Scientist: The target is an NlpC/P60 domain-containing protein from Campylobacterales.

Target sequence: MKILKSFFFILALVSTLFEYLSAESSTNSNDALLSLAKSKLGSPYVYAKTGPNSFDCSGFVYYVFNKNNIQVPRTSIAQSKIGRKITRDKIKRGDLVFFDTSLKGHVNHSGIYLGNGKFIHASSGRANSVTISNIDGWYKDKFKWGINRK

Starting minibinder: MSLEEKVAALRKKLKSMPEDQLFIYLADYFENNPAEGEAFEEAIKKVPPGEQKAYLIQYILAIFAREERQQ

Folding the sequences together gives this model.
């Protein structure tokens, strides 16, 4: 009886440790990607650049993901087609996010979702740099879909 | 630099940008001025496609000049 109770106690501890290690591993992978992305805050926006010190919108996404051994294509249109389309309410930290900022019916801008209604992107806006913006403000009716890249 | 020189420098930069990126230039402004953003989006729909870039540049420059005069 005591040996059997000790076995179940150990098995429960192992299961809890496995869930903790799995969650920590997944968090660490997204943390490395998002840490690299955030390390580029303030880097200038320059058309057609892919880093390491200046970027256009899809060039920033390209740089961050490829440095984390996740291949994505160079253009925002091509990036928007590499996986299952995820709606606004289901996007998660580290997902790609895509926009039609001119409302002409096609993707023309990309970034990386940070959670809590924020995304990081290389913006040709007034900051003219890698910056953090609100996905639910001006960008809300420009949002097309997200993609979780595997 | 004079206001005129600042406007000329910004115009040169905006002319070198792809049209799609000029819409993003206004994003932070319209975040803080949502009624103006709605009016702008209605107005630009009436601008012929080949003229929209020039319209965007003139709009951005007008905001810039107004803000510079307030400094």
């Amino acid at each position: 009886m005591k040996i059997l109770k000790s076995f179940f106690f150990i098995l429960a501890l192992v299961s809890t440790l496995f869930e903790y290690l799995s969650a920590e591993s997944s968090t660490n992978s997204n943390d490395a990607l998002l840490s690299l992305a955030k390390s580029k805050l303030g880097s200038p926006y320059v058309y057609a650049k892919t880093g390491p010190n200046s970027f256009d919108c899809s060039g920033f996404v390209y740089y961050v993901f490829n440095k984390n051994n996740i291949q994505v294509p160079r253009t925002s249109i091509a990036q928007s087609k590499i996986g299952r389309k995820i709606t606004r309410d289901k996007i998660k930290r580290g997902d790609l996010v895509f926009f039609d900022t001119s409302l002409k019916g096609h993707v023309n801008h990309s970034g990386i979702y940070l959670g809590n209604g924020k995304f990081i992107h290389a913006s040709s806006g007034r900051a003219n740099s890698v910056t953090i913006s609100n996905i639910d403000g001006w960008y809300k009716d420009k949002f097309k879909w997200g993609i979780n890249r595997k | 630099m004079s206001l005129e020189e600042k406007v000329a420098a910004l115009r040169k930069k905006l002319k070198s940008m792809p049209e799609d990126q000029l819409f993003i230039y206004l994003a932070d402004y319209f975040e803080n001025n949502p009624a103006e953003g709605e009016a702008f989006e209605e107005a630009i729909k009436k601008v012929p496609p080949g003229e929209q870039k020039a319209y965007l540049i003139q709009y951005i420059l007008a905001i810039f000049a107004r803000e510079e005069r307030q400094q």

All structures and binding effects here are computed estimates that would need experimental confirmation.

The first trial makes P18N and E38K in the binder. What is the expected outcome?

Colleague: Likely improved, so both edits carry forward. On helix 3, K38 gains a salt bridge with the target's D141, which may outweigh sitting near its like-charged K142. In the loop, N18 gives up proline's packing on the target's Y47. Neither edit is tested alone.

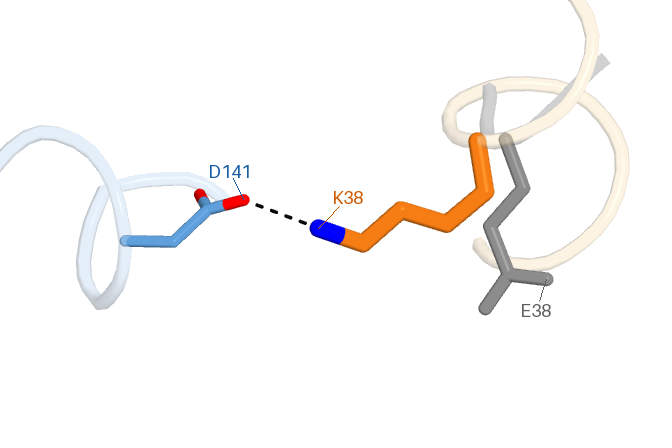
E38K beside the target's D141, with the old side chain gray, the new one orange and target residues blue. The close-ups each come from a single predicted structure, whose polar contacts are dashed; a bond that most other predictions lack is treated as absent in the text.

Scientist: Do D20I and E31T, on helix 2, improve, impair or maintain binding?

Colleague: They likely impair it greatly, leaving no reliable pose. D20 hydrogen-bonds to the target's N108, and E31 to its N134 and W138 backbone. Isoleucine cannot make such side-chain bonds, and threonine may be too short.

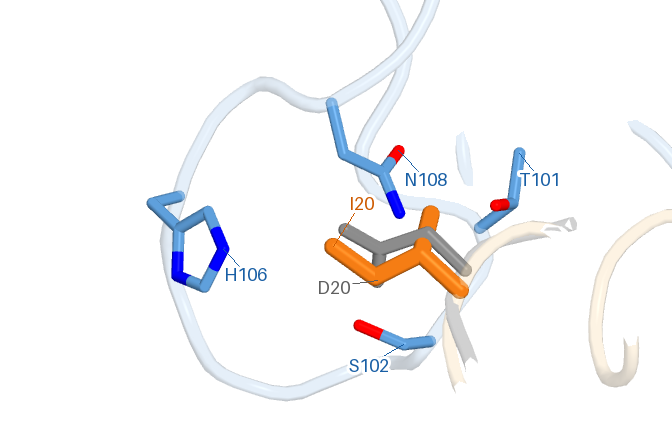
D20I laid onto the earlier pose, near the target's S102, H106 and N108.

Scientist: Which binds more tightly, the running best or a variant with F23M and Y25L?

Colleague: The running best, by a wide predicted margin; the variant cannot be placed with confidence. Both edits remove helix 2 rings, F23 lying against the target's S102 and Y25 against its R126. Hydrophobic character alone seems insufficient.

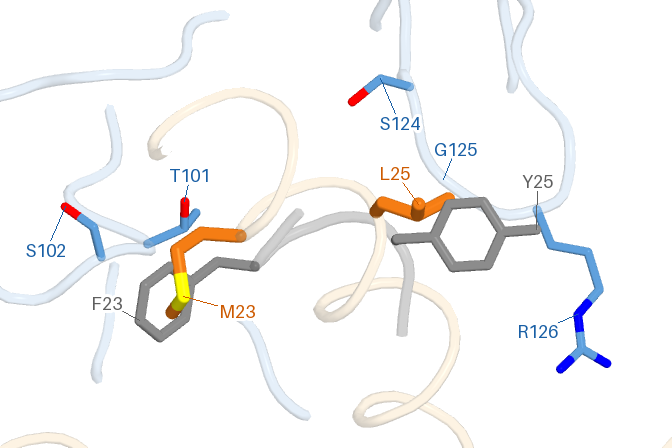
F23M and Y25L near the target's S102 and R126.

Scientist: With M17S and Q21Y, is binding tightened or loosened?

Colleague: Much loosened in the prediction, with no dependable pose. Loop residue M17 only grazes the target's S124, but Q21, on helix 2, hydrogen-bonds to both its Y45 and S124. A rigid ring may fit poorly there.

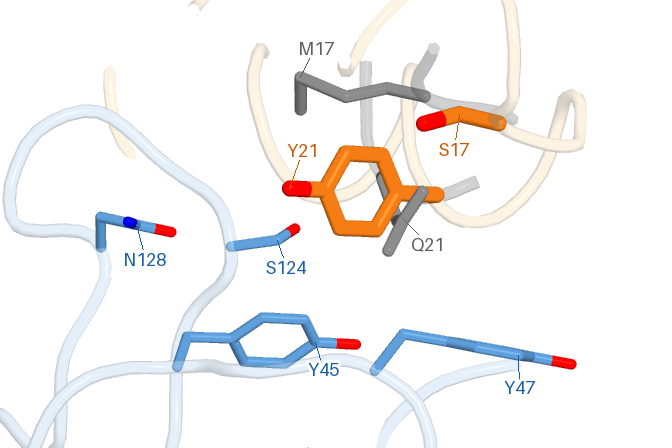
M17S and Q21Y near the target's Y45 and S124.

Scientist: What is expected of I24Q with K38R?

Colleague: Likely impaired. On helix 2, I24 packs against the target's T101 and H109. Glutamine loses T101 and adds hydrogen bonds to the target's S123 and Y139, perhaps a poor exchange for nonpolar packing. R38 stays positive but loses the salt bridge.

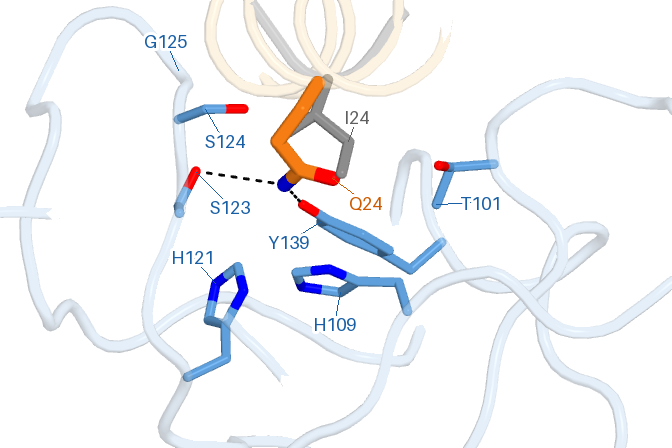
I24Q among the target's T101, H109, S123 and Y139.

Scientist: Estimate the effect of I24F and E67K.

Colleague: They likely impair binding severely, and the pose becomes uncertain. Phenylalanine may overfill isoleucine's space, while the charge reversal on helix 4 replaces a salt-bridge partner for the target's R126 with a like charge.

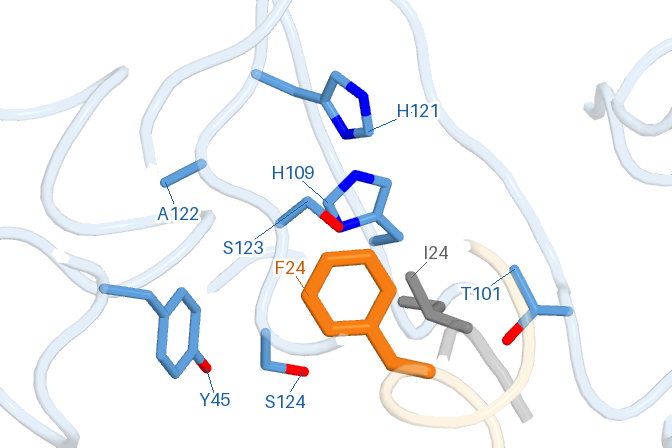
I24F near the target's T101 and H109.

Scientist: How do F23Y and F30M compare with the running best?

Colleague: The running best is predicted to bind more tightly. Y23 extends its contacts to the target's T101 and K104, and M30, on helix 2, still meets its W138. However, the binder's E31 loses its hold on the target's G137 and W138, suggesting that the helix shifts.

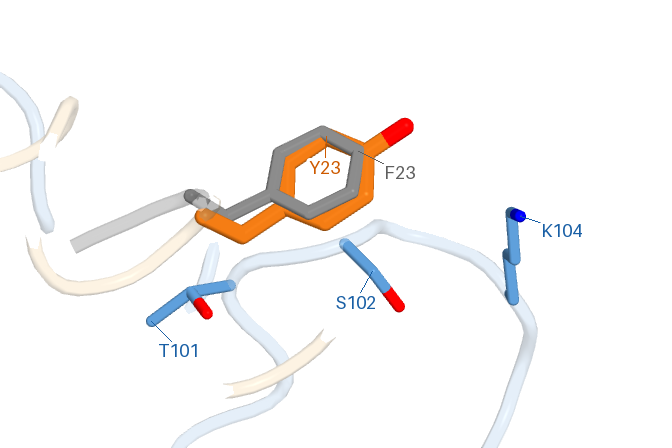
F23Y beside the target's T101, S102 and K104.

Scientist: Do F23Q and P49E tighten or loosen binding?

Colleague: They tighten it, by the look of the prediction, and both are kept. Q23 preserves the packing on the target's S102 with a polar side chain. On helix 4, where proline had no lasting contact, E49 forms a salt bridge with the target's K104. Either could contribute.

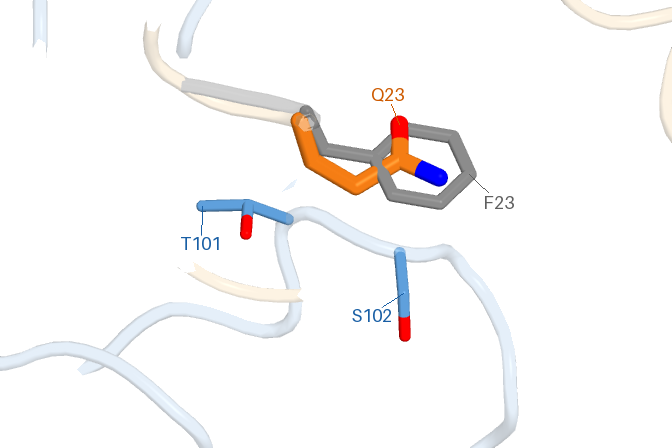
F23Q beside the target's T101 and S102.

Scientist: What is the forecast for N18M and Y25N?

Colleague: Likely much impaired, without a trustworthy pose. N18 only brushes the target's Y47, whereas Y25 packs on its R126 and shares a backbone hydrogen bond with it. Losing that ring seems the larger disturbance.

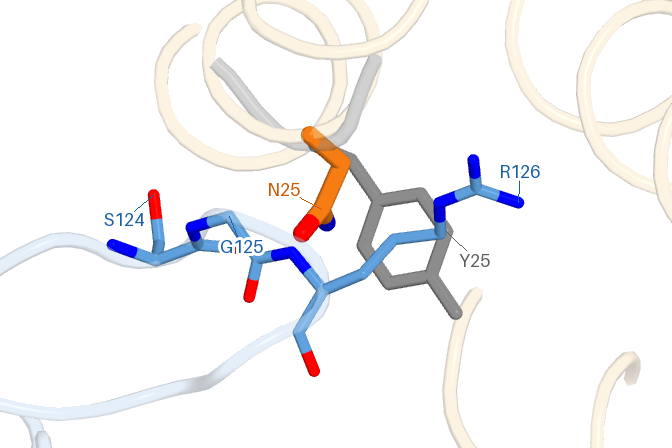
Y25N laid onto the earlier pose, near the target's G125 and R126.

Scientist: Do N18S and K38N help, hurt or change nothing?

Colleague: They likely hurt considerably. Neither new residue holds a target contact. Neutral N38 gives up the salt bridge to the target's D141, and the binder's Y25 loses its backbone bond, so the effect apparently spreads.

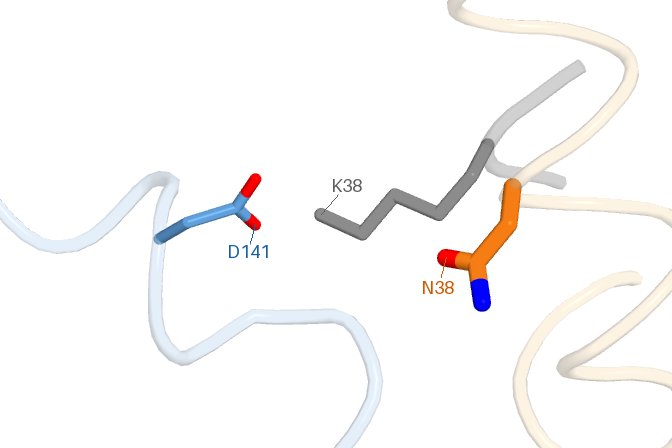
K38N near the target's D141.

Scientist: Which is favored, the running best or N18E with E49Y?

Colleague: The running best should bind more tightly. E18 finds no steady partner, and Y49 forfeits the salt bridge with the target's K104, consistent with an acid being useful there.

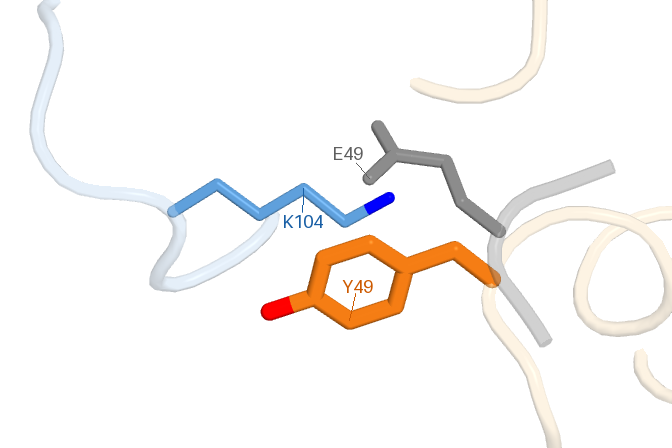
E49Y near the target's K104.

Scientist: Is binding tighter or looser with D20S and Y29F?

Colleague: Much looser, as modelled. S20 still touches the target's N108 but loses the hydrogen bond, perhaps for lack of reach. Helix 2 position 29 only skims the target's R126 with either ring, and the binder's Y25 again loses its backbone bond.

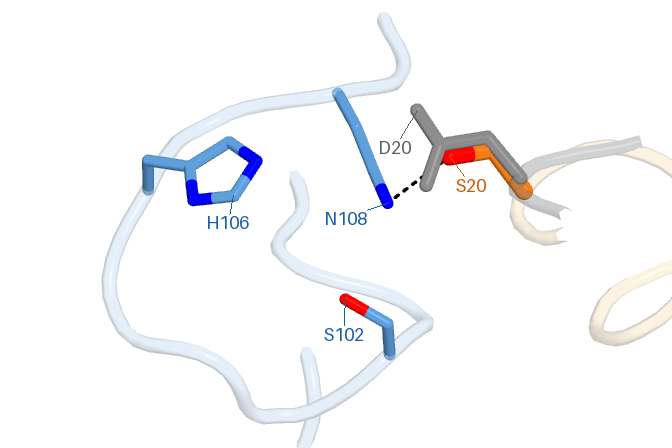
D20S near the target's S102, H106 and N108.

Scientist: What should we expect from I24G and Y25E?

Colleague: Binding is likely far weaker, with no convincing pose. Glycine removes the side chain packed on the target's T101 and H109 and tends to destabilize helices. Glutamate could complement the target's R126 in charge, but lacks tyrosine's broad face.

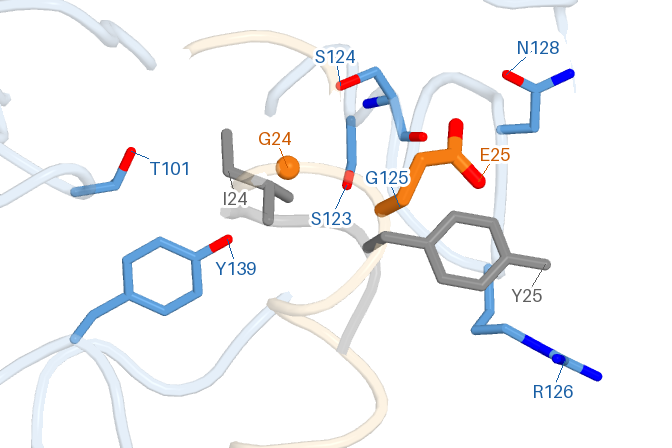
I24G and Y25E near the target's T101, S124 and R126.

Scientist: Estimate what Q21R and Q23S do.

Colleague: They likely improve binding, and this becomes the running best. R21 drops the hydrogen bond to the target's Y45 but keeps the packing on its Y45 and S124 and the backbone bond to S124. S23 retains the target's S102 and adds packing and a hydrogen bond with its T101. A small hydroxyl plausibly suits that polar loop, though the edits share the credit.

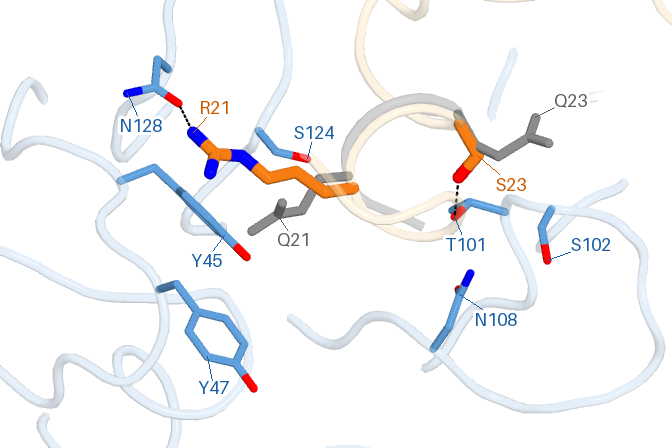
Q21R and Q23S among the target's Y45, T101, S102 and S124.

Scientist: Does the running best or a variant with A27P and E67Q bind more tightly?

Colleague: The prediction strongly prefers the running best and finds no secure pose for the variant. A27 nestles against the target's W138 and Y139, and proline probably distorts helix 2 there. Q67 also removes the charge paired with the target's R126.

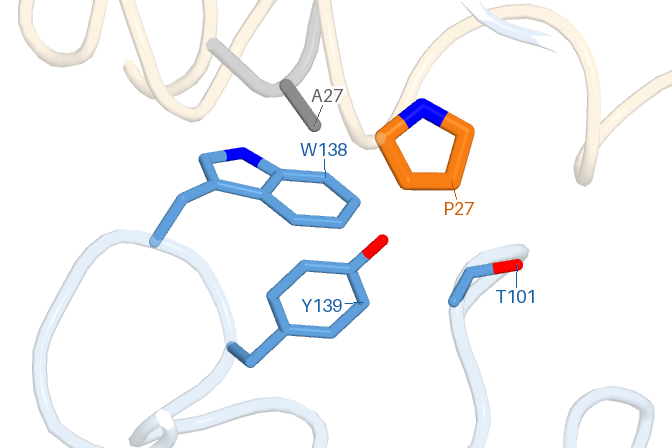
A27P near the target's W138 and Y139.

Scientist: Which way do S23F and I24Q move binding?

Colleague: Toward much looser, by the computed result. F23 keeps the packing but loses serine's hydrogen bond, and Q24 again trades the target's T101 for a bond to its Y139. The binder's Y25, A27 and E31 also lose contacts, suggesting that helix 2 sits differently.

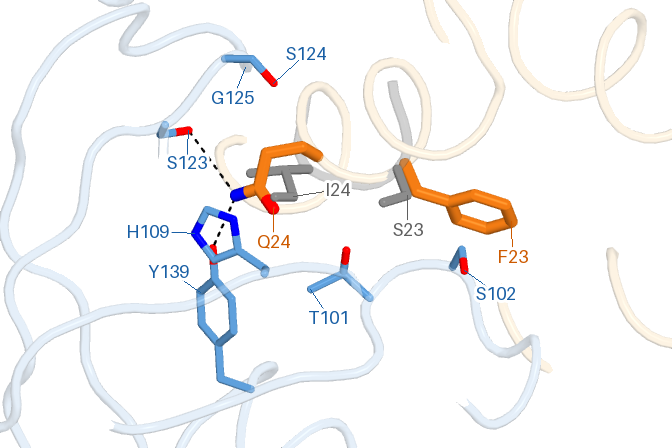
S23F and I24Q near the target's T101, S102, H109 and Y139.

Scientist: What is the expected outcome of Y25T and Y29E?

Colleague: Likely greatly impaired. E29 gains a salt bridge to the target's R126, but T25 merely grazes that loop, losing the packing and backbone bond. The new charge pair apparently cannot compensate.

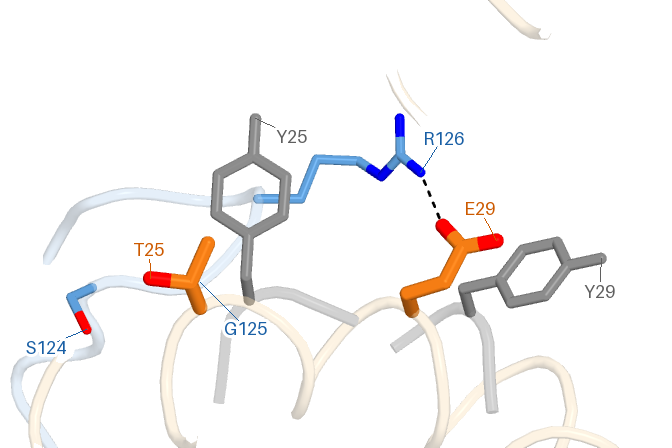
Y25T and Y29E beside the target's S124, G125 and R126.

Scientist: Do R21H and Y25Q improve, impair or maintain binding?

Colleague: They likely impair it sharply. H21 keeps its backbone bond but packs on the target's Y47 instead of Y45 and S124. Q25 bonds to the target's S124 backbone and lets go of R126. Both lose packing that may anchor the helix.

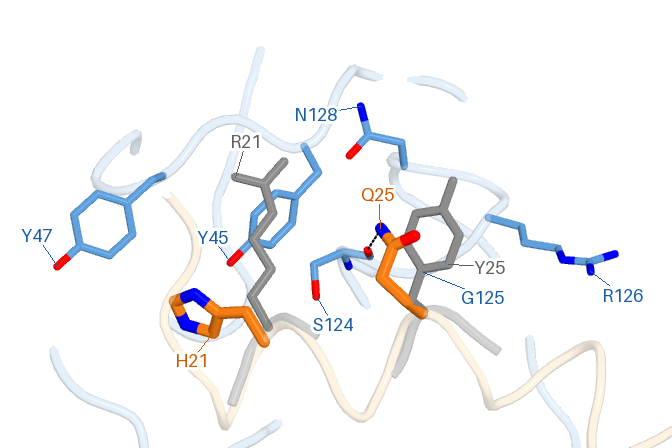
R21H and Y25Q near the target's Y45, Y47, S124 and R126.

Scientist: Which design is best overall?

Colleague: The one carrying P18N, Q21R, F23S, E38K and P49E, predicted to bind far better than the start, with a confidently modelled interface.

Final sequence: MSLEEKVAALRKKLKSMNEDRLSIYLADYFENNPAEGKAFEEAIKKVPEGEQKAYLIQYILAIFAREERQQ

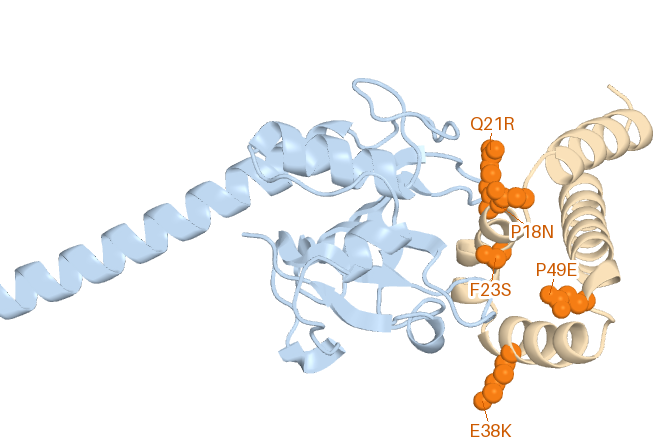
The final complex, with the target pale blue, the binder pale orange and changed side chains as orange spheres.

Scientist: What does this target want from a binder?

Colleague: The predictions favor an interface carried by helix 2. That means isoleucine at 24 against the target's T101 and H109, tyrosine at 25 against its R126, and alanine at 27 and phenylalanine at 30 against its W138. Position 21 suits a long, flexible side chain along the target's Y45 and S124, and 23 a small polar one by its T101. Acids at 20 and 31 supply hydrogen bonds.

Around that core, the binder's E19, E41 and E67 pair with the target's K104, K142 and R126, respectively. K38 and E49 belong to favored designs, but their salt bridges are not among the final contacts, so their role is less certain.

The predictions disfavor replacing I24 or Y25, rings at 21 or 23, proline at 27, and removing the acids at 20, 31 or 67. Since every trial pairs two edits, these preferences remain inferences.